The binder covers a surface of helices and loops where hydrophobic side chains lie among acidic ones. This surface belongs to an Immunity protein 30 domain-containing protein from Bacillaceae, and the 66-residue minibinder meets it with helices 2 and 3.

Target sequence: MMKDQLESYILSGQYSEAKEIFENTEYQIFYDNLLDITFNNQNISNYTFVVYLLLEENHERLHDLAYILLSQPLCHMEGAYASSVFHARTAVKLNGFKEVRYMENILFLNTIPDCVVSDEEAKDISEKILSIDPNHEIALDILKG

Starting binder: MKKKEALKEIVEALKEQLGEEFAKKLEKQYKFKIFRGERYNGDDLTESQFKRFAKYFEGYASRWAQ

Co-folded model of the target and the binder:
């Protein structure tokens, strides 16, 4: 099964083989499978594999995937939130502030104790979100208070 | 017991353990899609959703403890 094979390649460091799966799988399916694998095994090699992919293709969707792995299944690890901030910011920058979903990741990181995203940055991003989606509830709440 | 209620009990225990700043920050998180494109709605969670949320909240809480 693809998910079990992907997990096996990643855990054994066979990243070229894992990359073949990535290339032959629809991205959303790959994303969902890797996220599920990472929730189940909480292994740092899943994130390292995404970095391997980023070395070949510096694309905002892969930074978003790295962000989600670090900020959710791996968030128990010291430094994971700080590293996820790097990826969230990089995704927003590569995307050119066009898509709200990447900017929402910055706002999510304002809700964690490691103080990796300041209230000032959250307010700045909220203003950009509202220029695209004027009814965005989270952005409105941040600017209101 | 529904998985939604079991998860709520876990979250409430964490709020009591970690205090008001934790609770305030966590209330803000409920508006986000924690699992990109997935968030629980409707009557109950699937087993997979419950496990993901439980692991997430445990990891998040561990950052508040120290």
């Amino acid at each position: 099964m693809m998910k079990d094979q992907l997990e096996s390649y990643i855990l054994s460091g066979q990243y070229s083989e894992a990359k073949e799966i990535f290339e032959n799988t629809e991205y959303q399916i790959f994303y969902d499978n890797l996220l599920d694998i990472t929730f189940n095994n909480q292994n740092i090699s899943n994130y390292t594999f995404v970095v391997y992919l980023l070395l070949e293709e510096n694309h905002e969707r892969l930074h978003d995937l790295a962000y989600i792995l670090l900020s959710q299944p791996l968030c128990h690890m010291e430094g994971a939130y700080a590293s996820s901030v790097f990826h969230a910011r990089t995704a927003v920058k590569l995307n050119g502030f066009k898509e709200v979903r990447y900017m929402e990741n910055i706002l999510f990181l304002n809700t964690i104790p490691d103080c990796v995203v300041s209230d000032e940055e959250a307010k700045d991003i909220s203003e950009k979100i509202l220029s695209i989606d004027p009814n965005h509830e989270i952005a409105l709440d941040i600017l209101k208070g | 017991m529904k998985k939604k209620e079991a998860l709520k009990e876990i979250v409430e225990a964490l709020k009591e353990q970690l205090g008001e700043e934790f609770a305030k920050k966590l209330e803000k998180q409920y508006k986000f899609k924690i699992f990109r494109g997935e968030r629980y709605n409707g009557d109950d969670l699937t087993e997979s959703q419950f496990k993901r949320f439980a692991k997430y909240f445990e990891g998040y809480a561990s950052r508040w403890a120290q």

All structures and outcomes here are computed predictions, untested by experiment. Each trial makes replacements in the working design, the best binder so far.

Problem: What do K55S+R63Y, both in helix 3, do to the starting binder?

Solution: Predicted affinity is much lower. Serine loses K55's hydrogen bonds to the backbone of target F39 and N40, while tyrosine gives up R63's salt bridge to target D114. New packing against target I112 and P113 apparently cannot compensate.

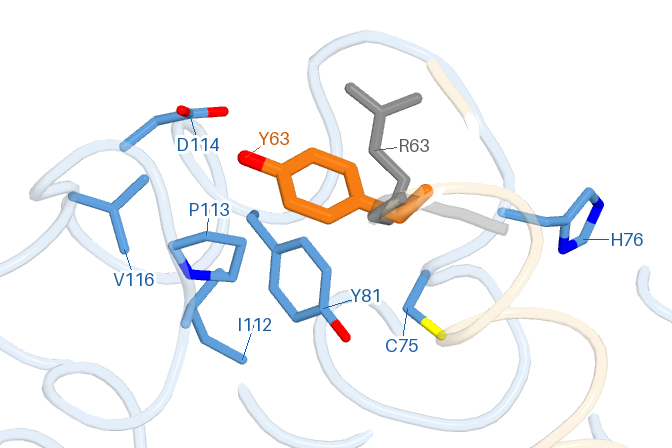
R63Y near target H76, Y81 and D114, with the old side chain gray, the new one orange and target residues blue. These views use one predicted model apiece and draw its polar contacts as dashes; the text counts only contacts that most of the models share.

Problem: How does the binder fare with F22N+F35Y in helix 2?

Solution: It ranks far better and becomes the working design. The binder shifts, and position 35 leaves target F39 and Q72 for H136, E137 and I138, hydrogen bonding to the E137 backbone. Position 22, previously without a lasting contact, only grazes target P113. Tyrosine thus looks the likelier contributor, though neither replacement is tested alone.

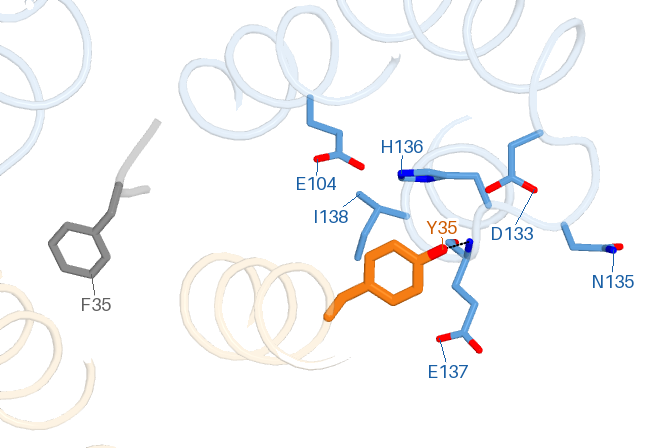
F35Y near target H136, E137 and I138, with the old binder superimposed on the new pose.

Problem: What follows from the conservative pair K25R+W64Y?

Solution: The pair is expected to enhance affinity and is kept. Where lysine simply rested against target P113, arginine also hydrogen bonds to the backbone of N110, T111 and I112, a task suited to its multiple donors. Y64 retains tryptophan's contact with target P113 and adds a hydrogen bond to D114.

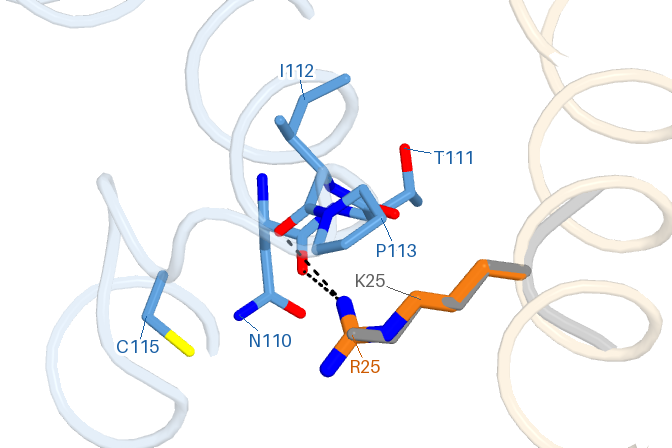
K25R beside target N110, T111, I112 and P113.

Problem: What if K28E+R39Y make helix 2 less positive?

Solution: The change is computed to be strongly unfavorable. E28 settles against target T111, but tyrosine forfeits R39's salt bridges to target E104 and D133 and finds no stable partner. That acidic pair probably needs a positive charge opposite it.

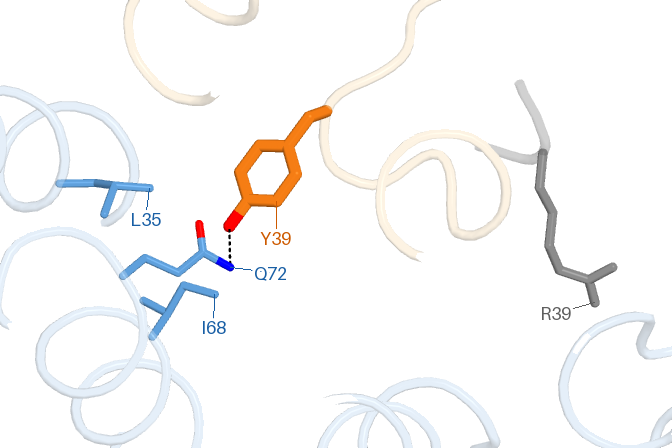
R39Y with target L35, I68 and Q72, the old binder overlaid on the new pose.

Problem: How do R36H+Y60E, one in each contacting helix, compare with the working design?

Solution: They rank far worse. Histidine reduces R36's salt bridge with target E104 to a hydrogen bond. Glutamate trades Y60's packing on target P113 for hydrogen bonds to H76 and Y81, and binder R25 loses its bonds to the target backbone. Any of these losses could matter.

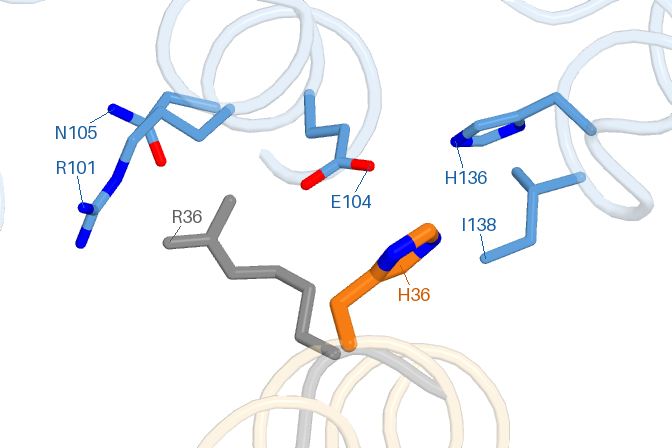
R36H beside target R101, E104 and N105.

Problem: What comes of F32W+R39K, a larger ring and a different cation?

Solution: Both are predicted to be tolerated, without gain, so the working design stands. Like phenylalanine, tryptophan lies against target E104, L107 and F108, although it exchanges I138 for a hydrogen bond to the E104 backbone. Lysine preserves R39's salt bridges, suggesting that charge is what counts there.

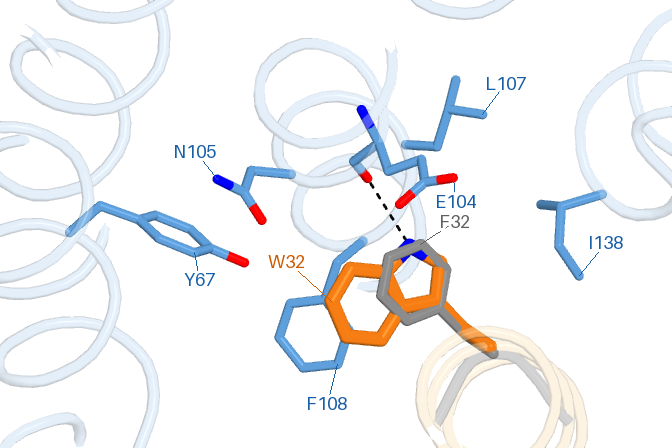
F32W among target E104, L107, F108 and I138.

Problem: F32Y+Y56F add a hydroxyl to one ring and remove it from another. With what result?

Solution: Predicted affinity is far lower. Position 32 keeps target F108 but loses E104, L107 and I138, perhaps because the hydroxyl fits poorly in this largely hydrophobic patch. Position 56 also loses target F39, so the blame cannot be assigned.

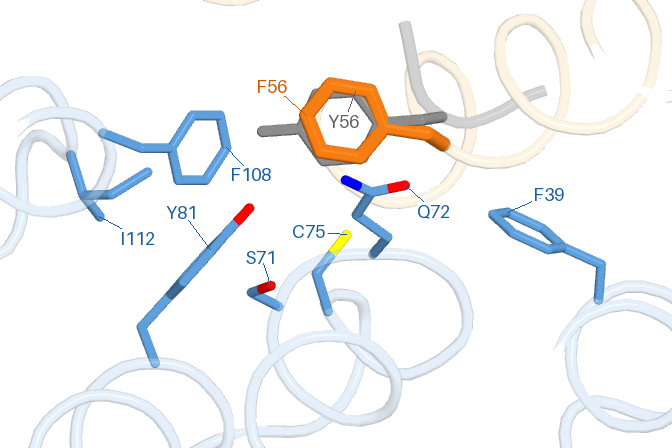
Y56F among target F39, Q72, C75 and F108.

Problem: How does helix 2 take the aliphatic replacements K31I+F32L?

Solution: They are predicted to be very damaging. The local contacts do not explain this: isoleucine engages target I138 more than lysine did, and leucine keeps phenylalanine's partners. Farther away, binder R25 loses backbone bonds to target N110 and I112, which may contribute.

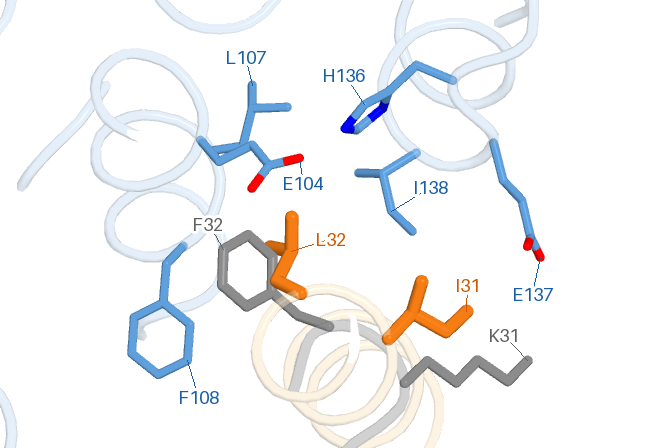
K31I+F32L near target L107, F108 and I138.

Problem: What happens with R52L+Y60K in helix 3?

Solution: The variant ranks worse. Leucine still covers target L35 and F39 but cannot form R52's salt bridge to target D36. Lysine hydrogen bonds to target Y81 instead of covering P113 as tyrosine did, and binder R25 again loses part of its hold.

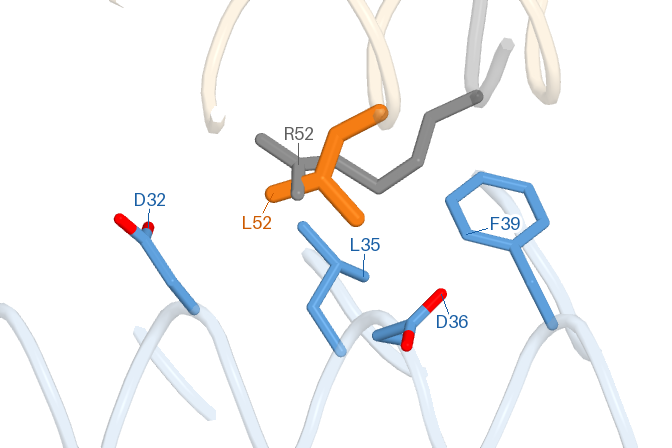
R52L beside target D32, L35, D36 and F39.

Problem: R25E+R63A reverse one charge and remove another. What is the effect?

Solution: They are expected to reduce affinity sharply. No reliable pose emerges, so the new contacts are unknown. Glutamate cannot donate the hydrogen bonds that R25 gave the target backbone, and alanine is probably too short to reach target H76 as R63 did.

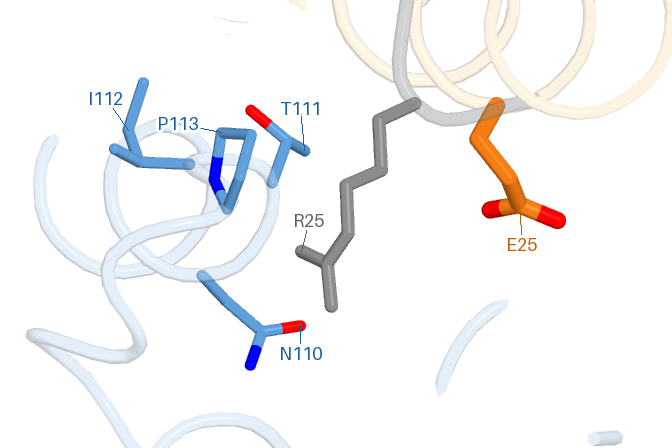
R25E near target N110, T111 and I112, with the variant placed on the earlier pose.

Problem: Where do R39S+Y64L leave the binder?

Solution: It ranks far worse. Serine loses the salt bridges to target E104 and D133, while leucine only brushes P113 and lacks tyrosine's hydrogen bond to D114. Each helix appears to lose a polar anchor.

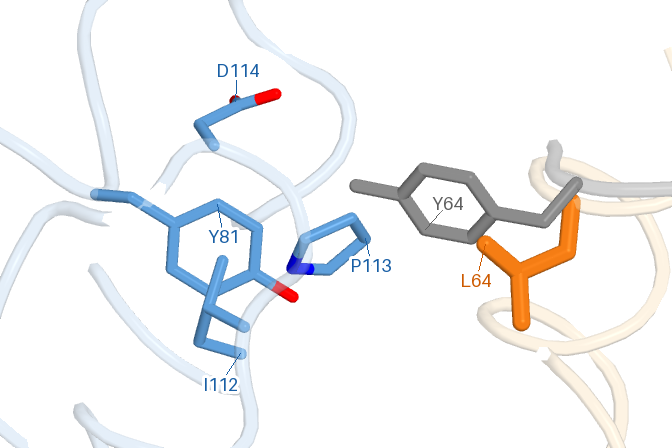
Y64L near target P113 and D114.

Problem: What do F32I+K33L+N41K+D44E achieve together?

Solution: The set is computed to be favorable and enters the working design. I32 keeps target F108 and I138 while releasing E104 and L107. L33 stays against target F108 without lysine's hydrogen bond to Q72. Position 41, previously unengaged, gains a salt bridge to target D32, while binder loop position 44 remains free. The new bridge may outweigh the losses, but its effect is not isolated.

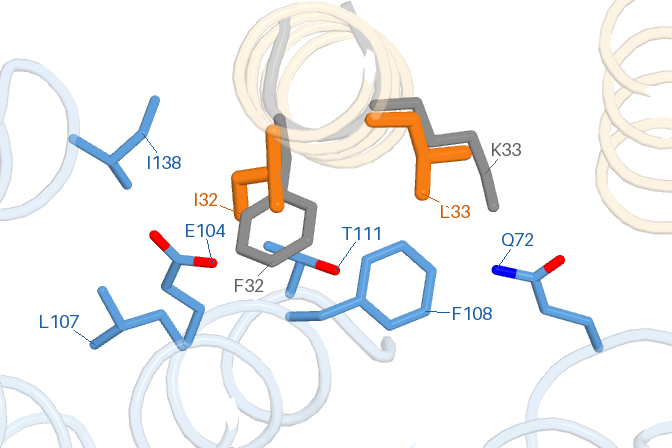
F32I+K33L near target Q72, F108 and I138.

Problem: How does the new working design respond to N22S+Y60L?

Solution: Its predicted affinity is much lower. Serine gives up only a glancing contact, but leucine abandons tyrosine's packing on target P113 and scarcely reaches C75 and Y81. Binder K41 also loses its salt bridge. A flat ring plausibly suits the target proline best.

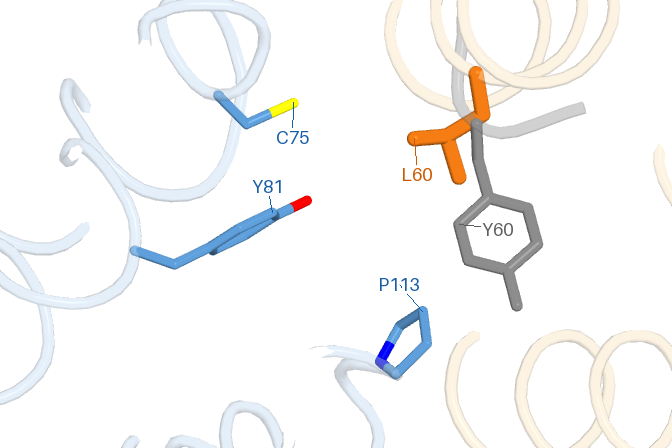
Y60L with target C75, Y81 and P113.

Problem: What about G19T+S48Q, in a loop and helix 3 respectively?

Solution: The ranking is essentially unchanged, and neither is kept. Position 19 has no lasting contact either way. Glutamine loses serine's hydrogen bond to target D36, possibly offset by a new salt bridge from binder R52 to target D32.

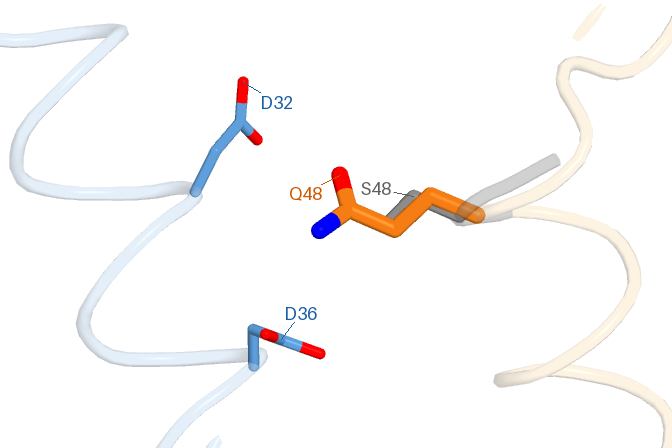
S48Q beside target D32 and D36.

Problem: What if K31F+R39H+R52M+K55Q remove several positive charges at once?

Solution: This is predicted to be severely damaging. F31 gains packing on target E137 and I138, and Q55 preserves lysine's contacts with target F39. However, H39 loses the salt bridges to target E104 and D133, and M52 the one to target D36. The loss at binder position 39 echoes the tyrosine and serine variants.

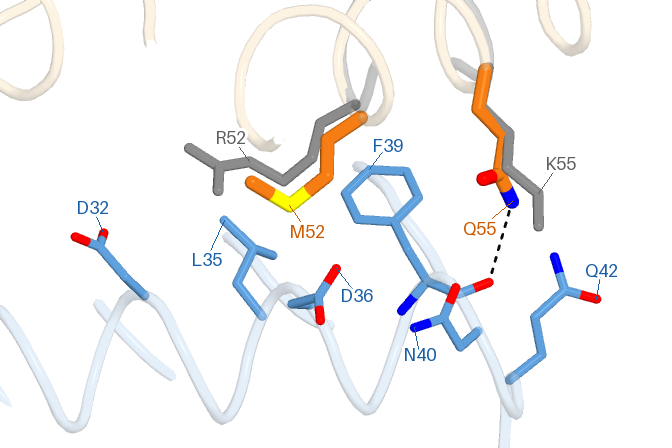
R52M+K55Q near target L35, D36 and F39.

Problem: How does helix 3 fare when Y56K+Y64S replace two rings?

Solution: The pair is expected to reduce affinity greatly. Y56 spanned target F39, Q72, C75 and F108, whereas lysine meets only H76. Serine loses target P113 and D114. The binder also shifts, suggesting that these rings help seat it.

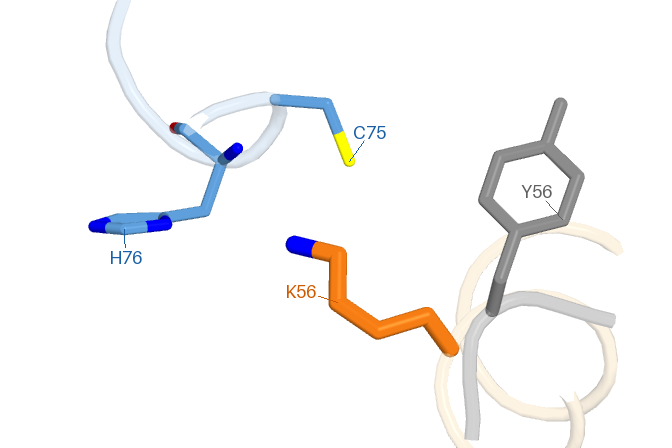
Y56K near target C75 and H76, with the old binder aligned to the new pose.

Problem: What results from S48Q+R52N, a helical turn apart?

Solution: Predicted affinity is about the same, and the working design stays. Glutamine rests against target D36 without serine's hydrogen bond. Asparagine keeps target F39 but loses L35 and the D36 salt bridge. That bridge seems dispensable, so the earlier setbacks involving binder R52 may owe more to the accompanying replacements.

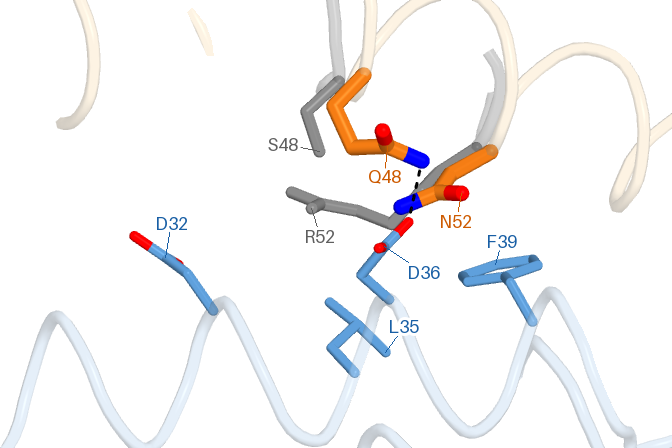
S48Q+R52N beside target L35, D36 and F39.

The best design carries F22N+K25R+F32I+K33L+F35Y+N41K+D44E+W64Y. It ranks far better than the start, and its interface is predicted with confidence.

Final binder: MKKKEALKEIVEALKEQLGEENAKRLEKQYKILIYRGERYKGDELTESQFKRFAKYFEGYASRYAQ

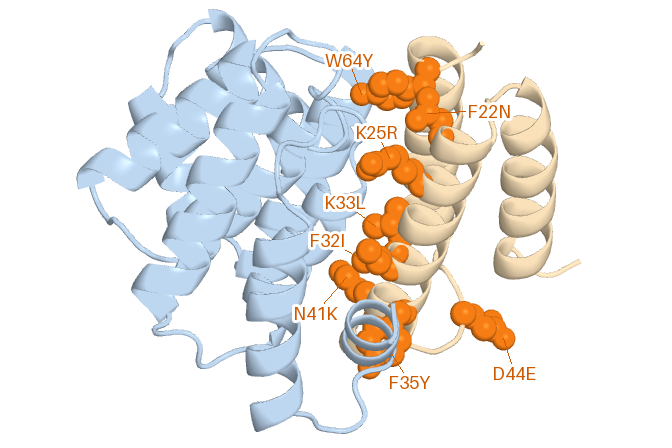
The final complex, with the target pale blue, the binder pale orange and side chains that differ from the start as orange spheres.

On binder helix 2, the predictions favor arginine at 25 for the target backbone from N110 to I112, and tyrosine at 35 against target H136 to I138. They favor positive charges facing target acids: arginine at 36 for E104, arginine or lysine at 39 for E104 and D133, and perhaps lysine at 41 for D32. Binder position 32 suits a hydrophobic side chain against target F108, though context matters: isoleucine, phenylalanine and tryptophan are accommodated, while the variants carrying leucine or tyrosine rank far worse.

On helix 3, they favor tyrosines at 56, against target F39, C75 and F108, and at 60 and 64, against target P113. Binder positions 48 and 52 appear more forgiving. Because the replacements come in groups, these preferences remain inferences, but the predictions argue against an acid at 25, a neutral residue at 39, or stripping the rings from 56, 60 and 64.